# Designing a nanobody against a Deinococcus cupin domain

The target, a cupin domain-containing protein from Deinococcus, has this sequence: MHQAKIDETPLRYDTYGPGYLSRGPRTDFGVVVLPPGQDFPNHYHEQTEESFFTLEGHVTLWTNGRRIELGPGDYHRCDPMEMHYFVNEGEVPWRAVFIKAPHNPGDGVTVEWKPGQPVPRIGPDLREE

The starting binder is a nanobody: QVQLQESGGGLVQAGGSLRLTCALSERTASIHQLGWFRQPPGKEREFVASLGLSFDKPHYTDSVKGRFTISRDNAENTLYLQMNSLKTEDTAVYYCAAFSMFFFDLDDEYAYWGQGTQVTVSS

Folding the sequences together gives this model.
């Protein structure tokens, strides 16, 4: 048995960033806080799906060039090989539950991209650059 | 491998100032946050300040807001912490850190840490 509470879960950067309520062996379950004006760089996972359920605030998600707004009660799943870039363009922190399945540390691949740039290809071409 | 090297620590009287410097050997595309942490005597390492690299957005723990300023020099791969109005409670070993965006996946193996620099604030 494992139990955890969001209010007792340390965040990586004190007041923001990820905080894991449960880590492995099969899934990861955590909370993430993204302050106003911050982003999470564009990346994808090769084998892991990553789901987000927004608790408070709003975030802008760009996935393979598509813009999606997420707010309280919204669920979004990033499948393997789907690029995602988060930015909080609002005035309050975005708080969400994140779930990774399977638990697979090191499965992320960074792809430098920002809104307004051409959407890069995923796969061998990215590894060559 | 990113290597981090701190400098600028030392002994200073309360109310004084110090500027910490952290030289990064290189910057990789996966690094998205730079930060300063500190370990007070007999306590665990605690967050001090961070700088998001996309927009150079700073964040500070409450006890240092208004007194400390984090900044960087992109051309020199250098991170700074300007510490003003120092208090005896600021006495600690200060560490700079570089964080890969893999932190959502990950434990500390994707964080790069310096060796630390001692800051001692005397009354």

On the target, the site combines strand residues such as Tyr20, Arg23, Gln38 and Asp39 with loops that include Arg12 to Tyr16 and Glu112 to Lys114. It offers aromatic surfaces and charges of both signs. Numbering runs sequentially along each chain, without an antibody numbering scheme.

All structures and binding changes here are computed predictions, not experimental observations. Each variant is built on the baseline, the best design so far, and compared with it.

## Aspartate in place of Ala111

The binder's Ala111, in CDR3, has no lasting contact with the target. What does an acidic side chain do here?

Result: The substitution is predicted to be beneficial and enters the baseline. Asp111 forms a salt bridge with the target's Arg12, which probably explains the gain. Elsewhere, the binder's Phe47 gains a backbone hydrogen bond to the target's Asp14, while the binder's Ala29 and Gln33 give up contacts.

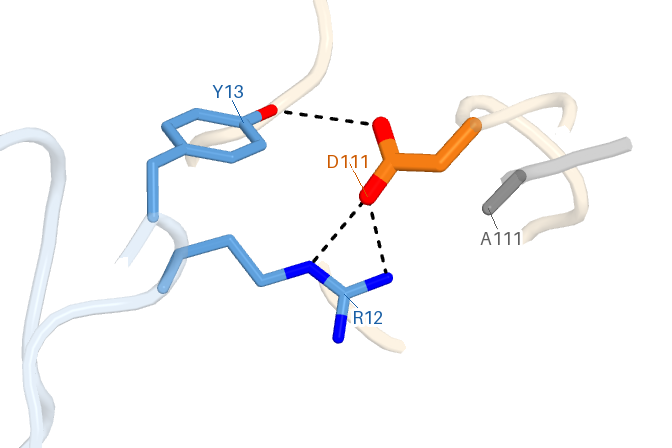
Aspartate in place of Ala111 near the target's Arg12 and Tyr13, with the old side chain gray, the new one orange and target residues blue. Only one of the repeated predictions is pictured each time, with dashes for its possible hydrogen bonds; a bond that most other predictions lack is treated as absent in the text.

## Lysine in place of Ser54, tyrosine in place of Phe104, Asp105 and Asp111

Ser54, in CDR2, hydrogen-bonds to the target's Asp39. In CDR3, Phe104 meets the target's Pro18 and Tyr20, while Asp105 and Asp111 pair with the target's Arg23 and Arg12. How do a lysine and three tyrosines fare?

Result: This variant is expected to be a much weaker binder, and it cannot be placed reliably on the target. Removing the acidic partners of both arginines is a plausible cause, but no single substitution can be blamed.

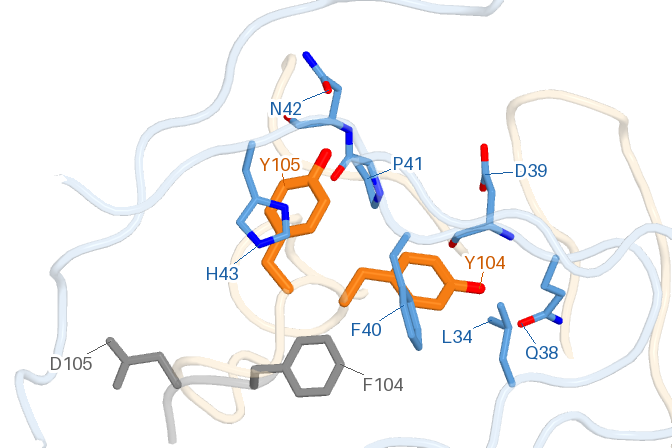
Tyrosines in place of Phe104 and Asp105, overlaid on the earlier pose, with target residues including Gln38, Phe40 and His43.

## Serine in place of Lys57

Lys57, in CDR2, rests against the target's Gly37. What happens when this long, charged side chain becomes short and polar?

Result: Serine is predicted to be beneficial and is carried forward. It stays against the target's Gly37, hydrogen-bonds to that residue's backbone, and uses its own backbone to bond with the target's Gln38. A small hydroxyl likely suits this close approach to the main chain. The binder's Phe104 also gains packing on the target's Glu50 and Phe52.

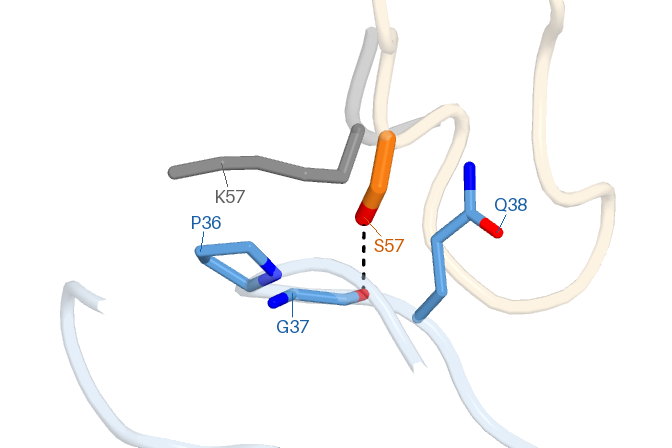
Serine in place of Lys57 beside the target's Pro36, Gly37 and Gln38.

## Tyrosine in place of Phe55, leucine in place of Phe104

Phe55, in CDR2, lies against the target's Asp39. Phe104 sits among the target's Pro18, Val32, Phe40, Glu50, Phe52 and Phe98. What follows from altering both rings?

Result: The pair is predicted to be strongly deleterious, leaving no trustworthy pose. Leucine may fill that largely hydrophobic pocket poorly, or the added hydroxyl at 55 may be hard to accommodate. This variant cannot separate the two.

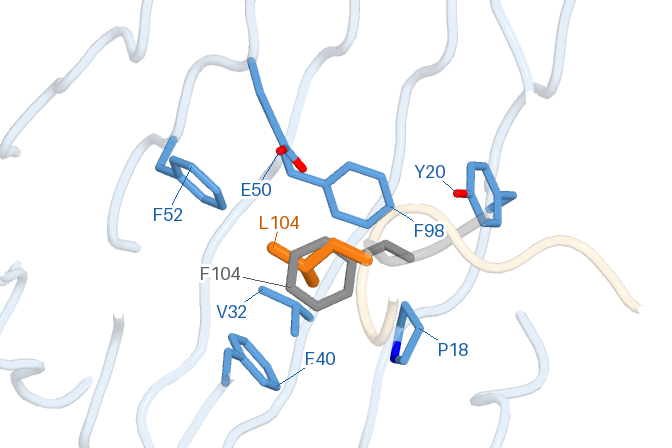
Leucine in place of Phe104 among target residues including Pro18, Tyr20, Phe40, Phe52 and Phe98.

## Asparagine in place of Gly52

Gly52, in CDR2, only grazes the target's Gln38. What does adding an amide side chain bring?

Result: A much weaker binder is expected. Asn52 does hydrogen-bond to the target's Gln38 and Asp39, but the binder's Ser57 loses its packing on the target's Gly37. These contacts do not explain so large a drop, and they show that new hydrogen bonds need not improve a design.

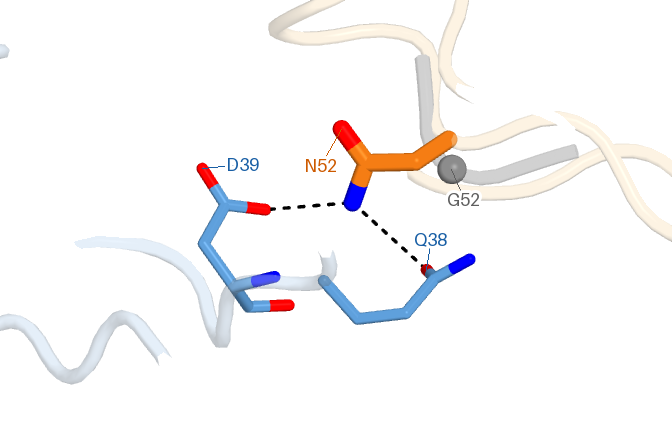
Asparagine in place of Gly52 next to the target's Gln38 and Asp39.

## Glutamate in place of Phe102

Phe102, in CDR3, just brushes the target's Thr110. How much does it matter if this ring becomes a charge?

Result: On this baseline, glutamate is predicted to be highly deleterious. Glu102 finds no stable partner, and the binder's Phe104 loses its backbone bond to the target's Tyr20 and its packing on the target's Glu50 and Phe52. The effect may be indirect, through the way this version of CDR3 sits.

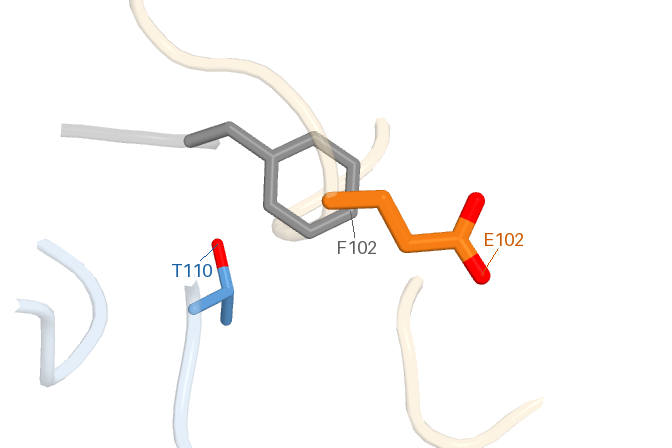
Glutamate in place of Phe102 near the target's Thr110, with the old binder overlaid on the new pose.

## Arginine in place of Ser54

Ser54 hydrogen-bonds to the target's acidic Asp39. How does a long, positive side chain compare?

Result: The variant is expected to be a far weaker binder, with no dependable pose. The charges are complementary, so perhaps the surrounding loops, as they stand, cannot position the arginine. No contacts are available to check that.

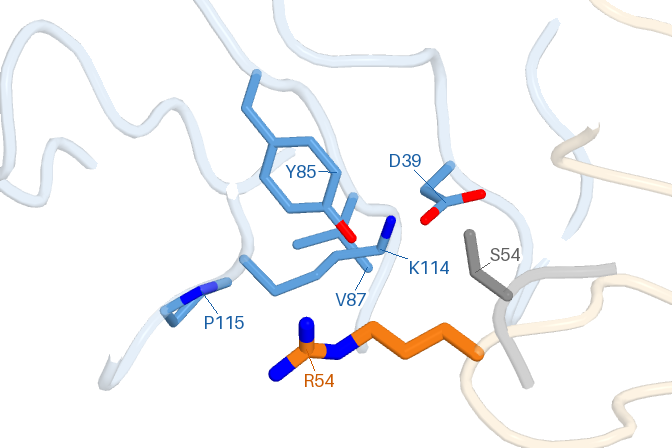
Arginine in place of Ser54 with the target's Asp39, Tyr85, Val87, Lys114 and Pro115.

## Tyrosine in place of Ser54, leucine in place of Asp108

Ser54 still bonds to the target's Asp39, and Asp108, in CDR3, lightly touches the target's Gly106 and Asp107. What do two bulkier, less polar residues do?

Result: Together they are predicted to be severely deleterious, and the binder's placement becomes uncertain. Bulk at 54 may again be awkward on this baseline, although Leu108 could also contribute.

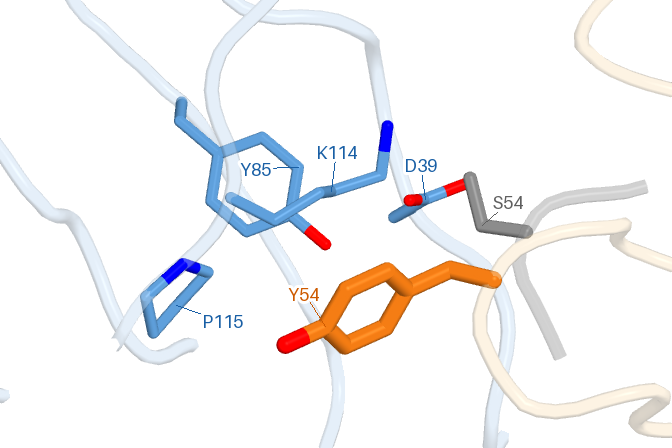
Tyrosine in place of Ser54 with the target's Asp39, Tyr85, Lys114 and Pro115.

## Tryptophan in place of Phe99

Phe99, in CDR3, packs against the target's Tyr13. What does a larger ring change?

Result: Tryptophan is expected to make a much weaker binder. It still meets the target's Tyr13, but the binder's framework suffers: Phe37 loses that same tyrosine, and Phe47 loses its backbone bond to the target's Asp14. The larger ring probably pushes this target loop away from the framework.

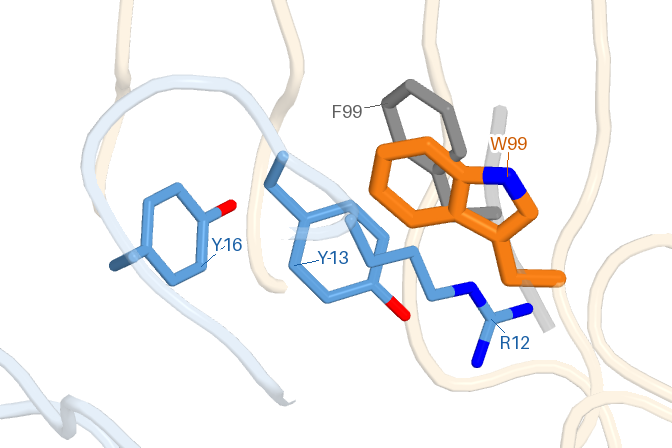
Tryptophan in place of Phe99 near the target's Arg12, Tyr13 and Tyr16.

## Leucine in place of Gln33 and Phe55

Gln33, in CDR1, touches the target's Tyr13 and Tyr16 and hydrogen-bonds to the latter. Phe55 lies against the target's Asp39. How do two leucines compare?

Result: A stronger binder is expected, and both substitutions join the baseline. Leu33 retains contact with the target's Tyr13, and Leu55 with its Asp39. New backbone bonds link the binder's Ser54 to the target's Lys114 and the binder's Pro58 to the target's Gln38. CDR2 may be seating more closely, though neither leucine can take the credit alone.

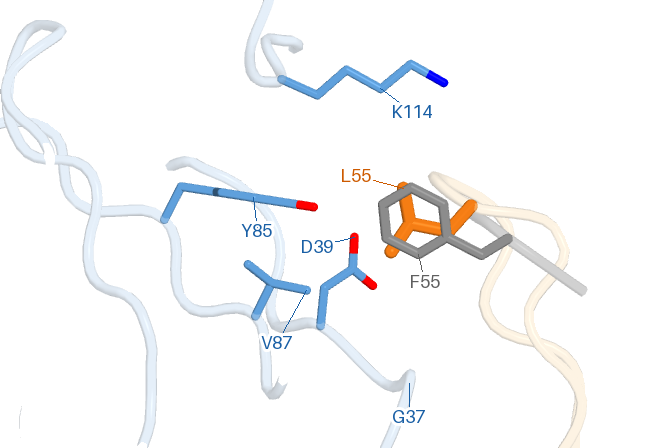
Leucine in place of Phe55 with the target's Gly37, Asp39, Tyr85, Val87 and Lys114.

## Tyrosine in place of His32, isoleucine of Phe99, leucine of Phe103, glutamine of Tyr110

His32, in CDR1, hydrogen-bonds to the target's Tyr13 and touches its Pro41, while Phe99 packs against the target's Arg12 and Tyr13. Phe103 has no regular contact, and Tyr110 skims the target's Arg12. What comes of changing all four?

Result: The combination is predicted to be very deleterious and yields no convincing pose. Disturbing two partners of the target's Tyr13 is a likely factor, but the individual effects are unknown.

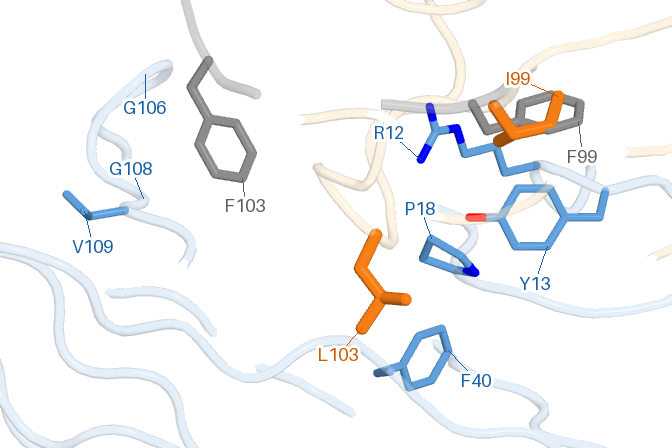
Leucine in place of Phe103 and isoleucine in place of Phe99, overlaid on the earlier pose, with target residues including Arg12, Tyr13, Pro18 and Phe40.

## Isoleucine in place of Leu55, tyrosine in place of Asp111

Leu55 contacts the target's Asp39, and Asp111 pairs with the target's Arg12. What do a shifted branch point and an aromatic ring do?

Result: This is expected to be a far weaker binder, again without a reliable pose. Tyrosine cannot form the salt bridge, and both variants carrying it at 111 fare badly. Neither isolates it, so isoleucine may share the blame.

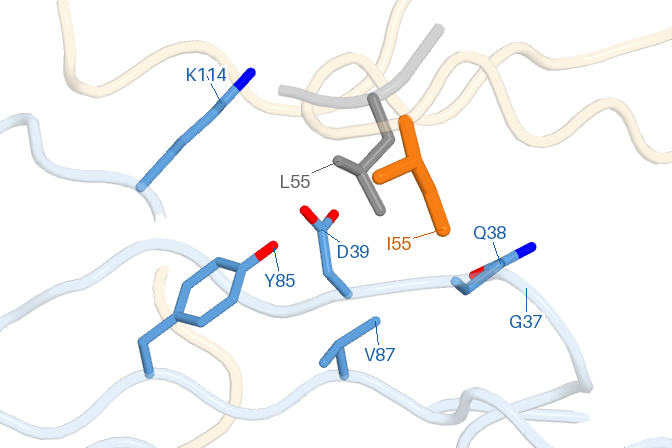
Isoleucine in place of Leu55 with target residues including Gln38, Asp39, Tyr85 and Val87.

## Tyrosine in place of Phe104, serine in place of Asp108

In the current baseline, neither Phe104 nor Asp108 holds a persistent target contact. What effect do two hydroxyl-bearing replacements have?

Result: The pair is predicted to be neutral, and the baseline stays. Tyr104 only grazes the target's Pro105, and Ser108 has no steady partner, so there is probably little to gain or lose. Phe104's earlier pocket is evidently not a fixed feature of the modelled complex.

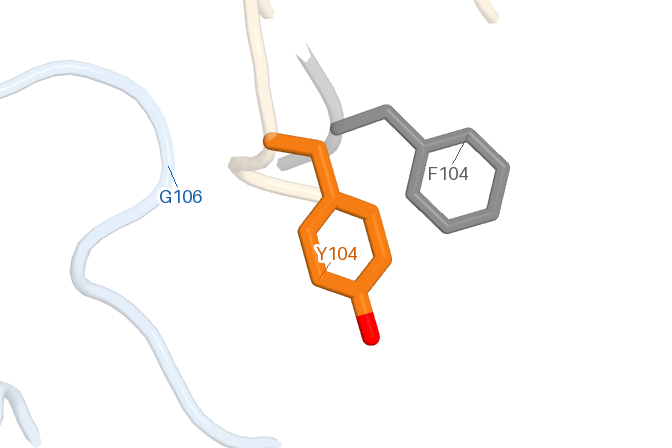
Tyrosine in place of Phe104, shown with the target's Gly106.

## Asparagine in place of Gly52, arginine of Ser54, glutamate of Phe102, proline of Leu106

Gly52 brushes the target's Gln38, and Ser54 bonds to the target's Asp39 and Lys114. Phe102 and Leu106, in CDR3, have no lasting contacts. How do these four substitutions behave together?

Result: The set is predicted to be beneficial and becomes the baseline. Asn52 hydrogen-bonds to the target's Asp39. Arg54 forms salt bridges with the target's Asp39 and Glu112 and packs against its Pro41, Tyr85 and Lys114. Pro106 rests on the target's Tyr20 and Arg23, while Glu102 remains without a partner.

Asn52, Arg54 and Glu102 were each predicted to be strongly deleterious alone, on an earlier baseline. The leucines at 33 and 55, a CDR3 stiffened by proline, or cooperation between Asn52 and Arg54 could account for the reversal, but none is isolated.

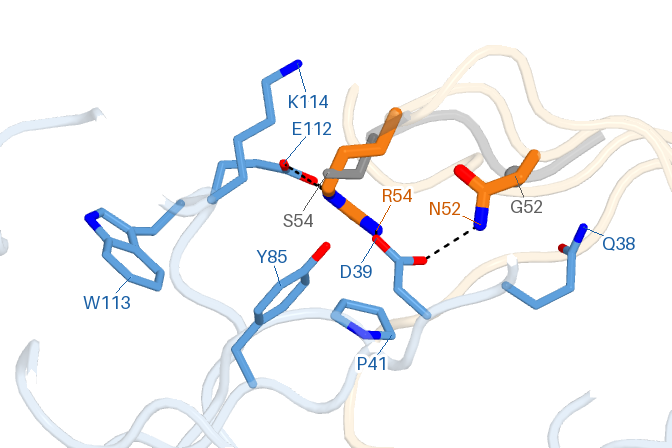
Arginine in place of Ser54 and asparagine in place of Gly52, with target residues including Asp39, Tyr85, Glu112 and Lys114.

## Proline in place of Phe103

Phe103, in CDR3, makes only slight contact with the target's His45. What does proline do here?

Result: The substitution is predicted to be neutral and is not kept. Pro103 merely brushes the target's His45 and Lys100, suggesting that the ring contributes little in this pose.

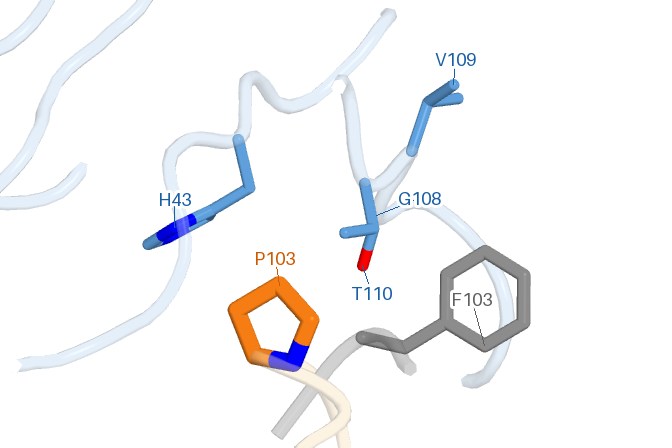
Proline in place of Phe103 with the target's His43, Gly108, Val109 and Thr110.

## What the target wants from a binder

The best design carries Leu33, Asn52, Arg54, Leu55, Ser57, Glu102, Pro106 and Asp111: QVQLQESGGGLVQAGGSLRLTCALSERTASIHLLGWFRQPPGKEREFVASLNLRLDSPHYTDSVKGRFTISRDNAENTLYLQMNSLKTEDTAVYYCAAFSMEFFDPDDEYDYWGQGTQVTVSS

It is expected to be a much stronger binder than the starting nanobody, and its interface is modelled with confidence.

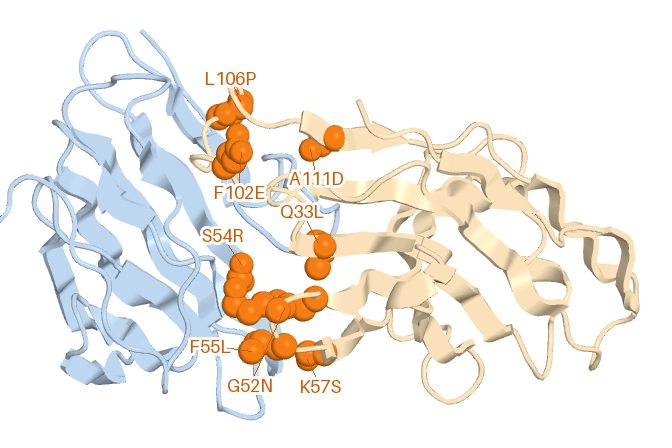
The final complex, with the target pale blue, the binder pale orange and side chains that differ from the start as orange spheres.

The predictions favor acidic CDR3 residues opposite the target's arginines. The binder's Asp111 and Glu109 pair with the target's Arg12, and the binder's Asp105 and Asp107 with the target's Arg23, where the binder's Pro106 also packs. Of these, only Asp111's predicted benefit is shown on its own.

Around the target's Tyr13, they favor moderately sized hydrophobic side chains, the binder's Leu33, Phe37 and Phe99, with a hydrogen bond from its His32. Along the target's Gly37 to Asp39, they favor a small polar residue at binder position 57 and leucine at 55. The binder's Asn52 and Arg54 suit the target's acidic patch at Asp39 and Glu112, but are favored only in the combination tested.

The predictions argue against enlarging the binder's Phe99, replacing its arginine-facing aspartates with tyrosine, or assuming that a substitution behaves alike on every baseline.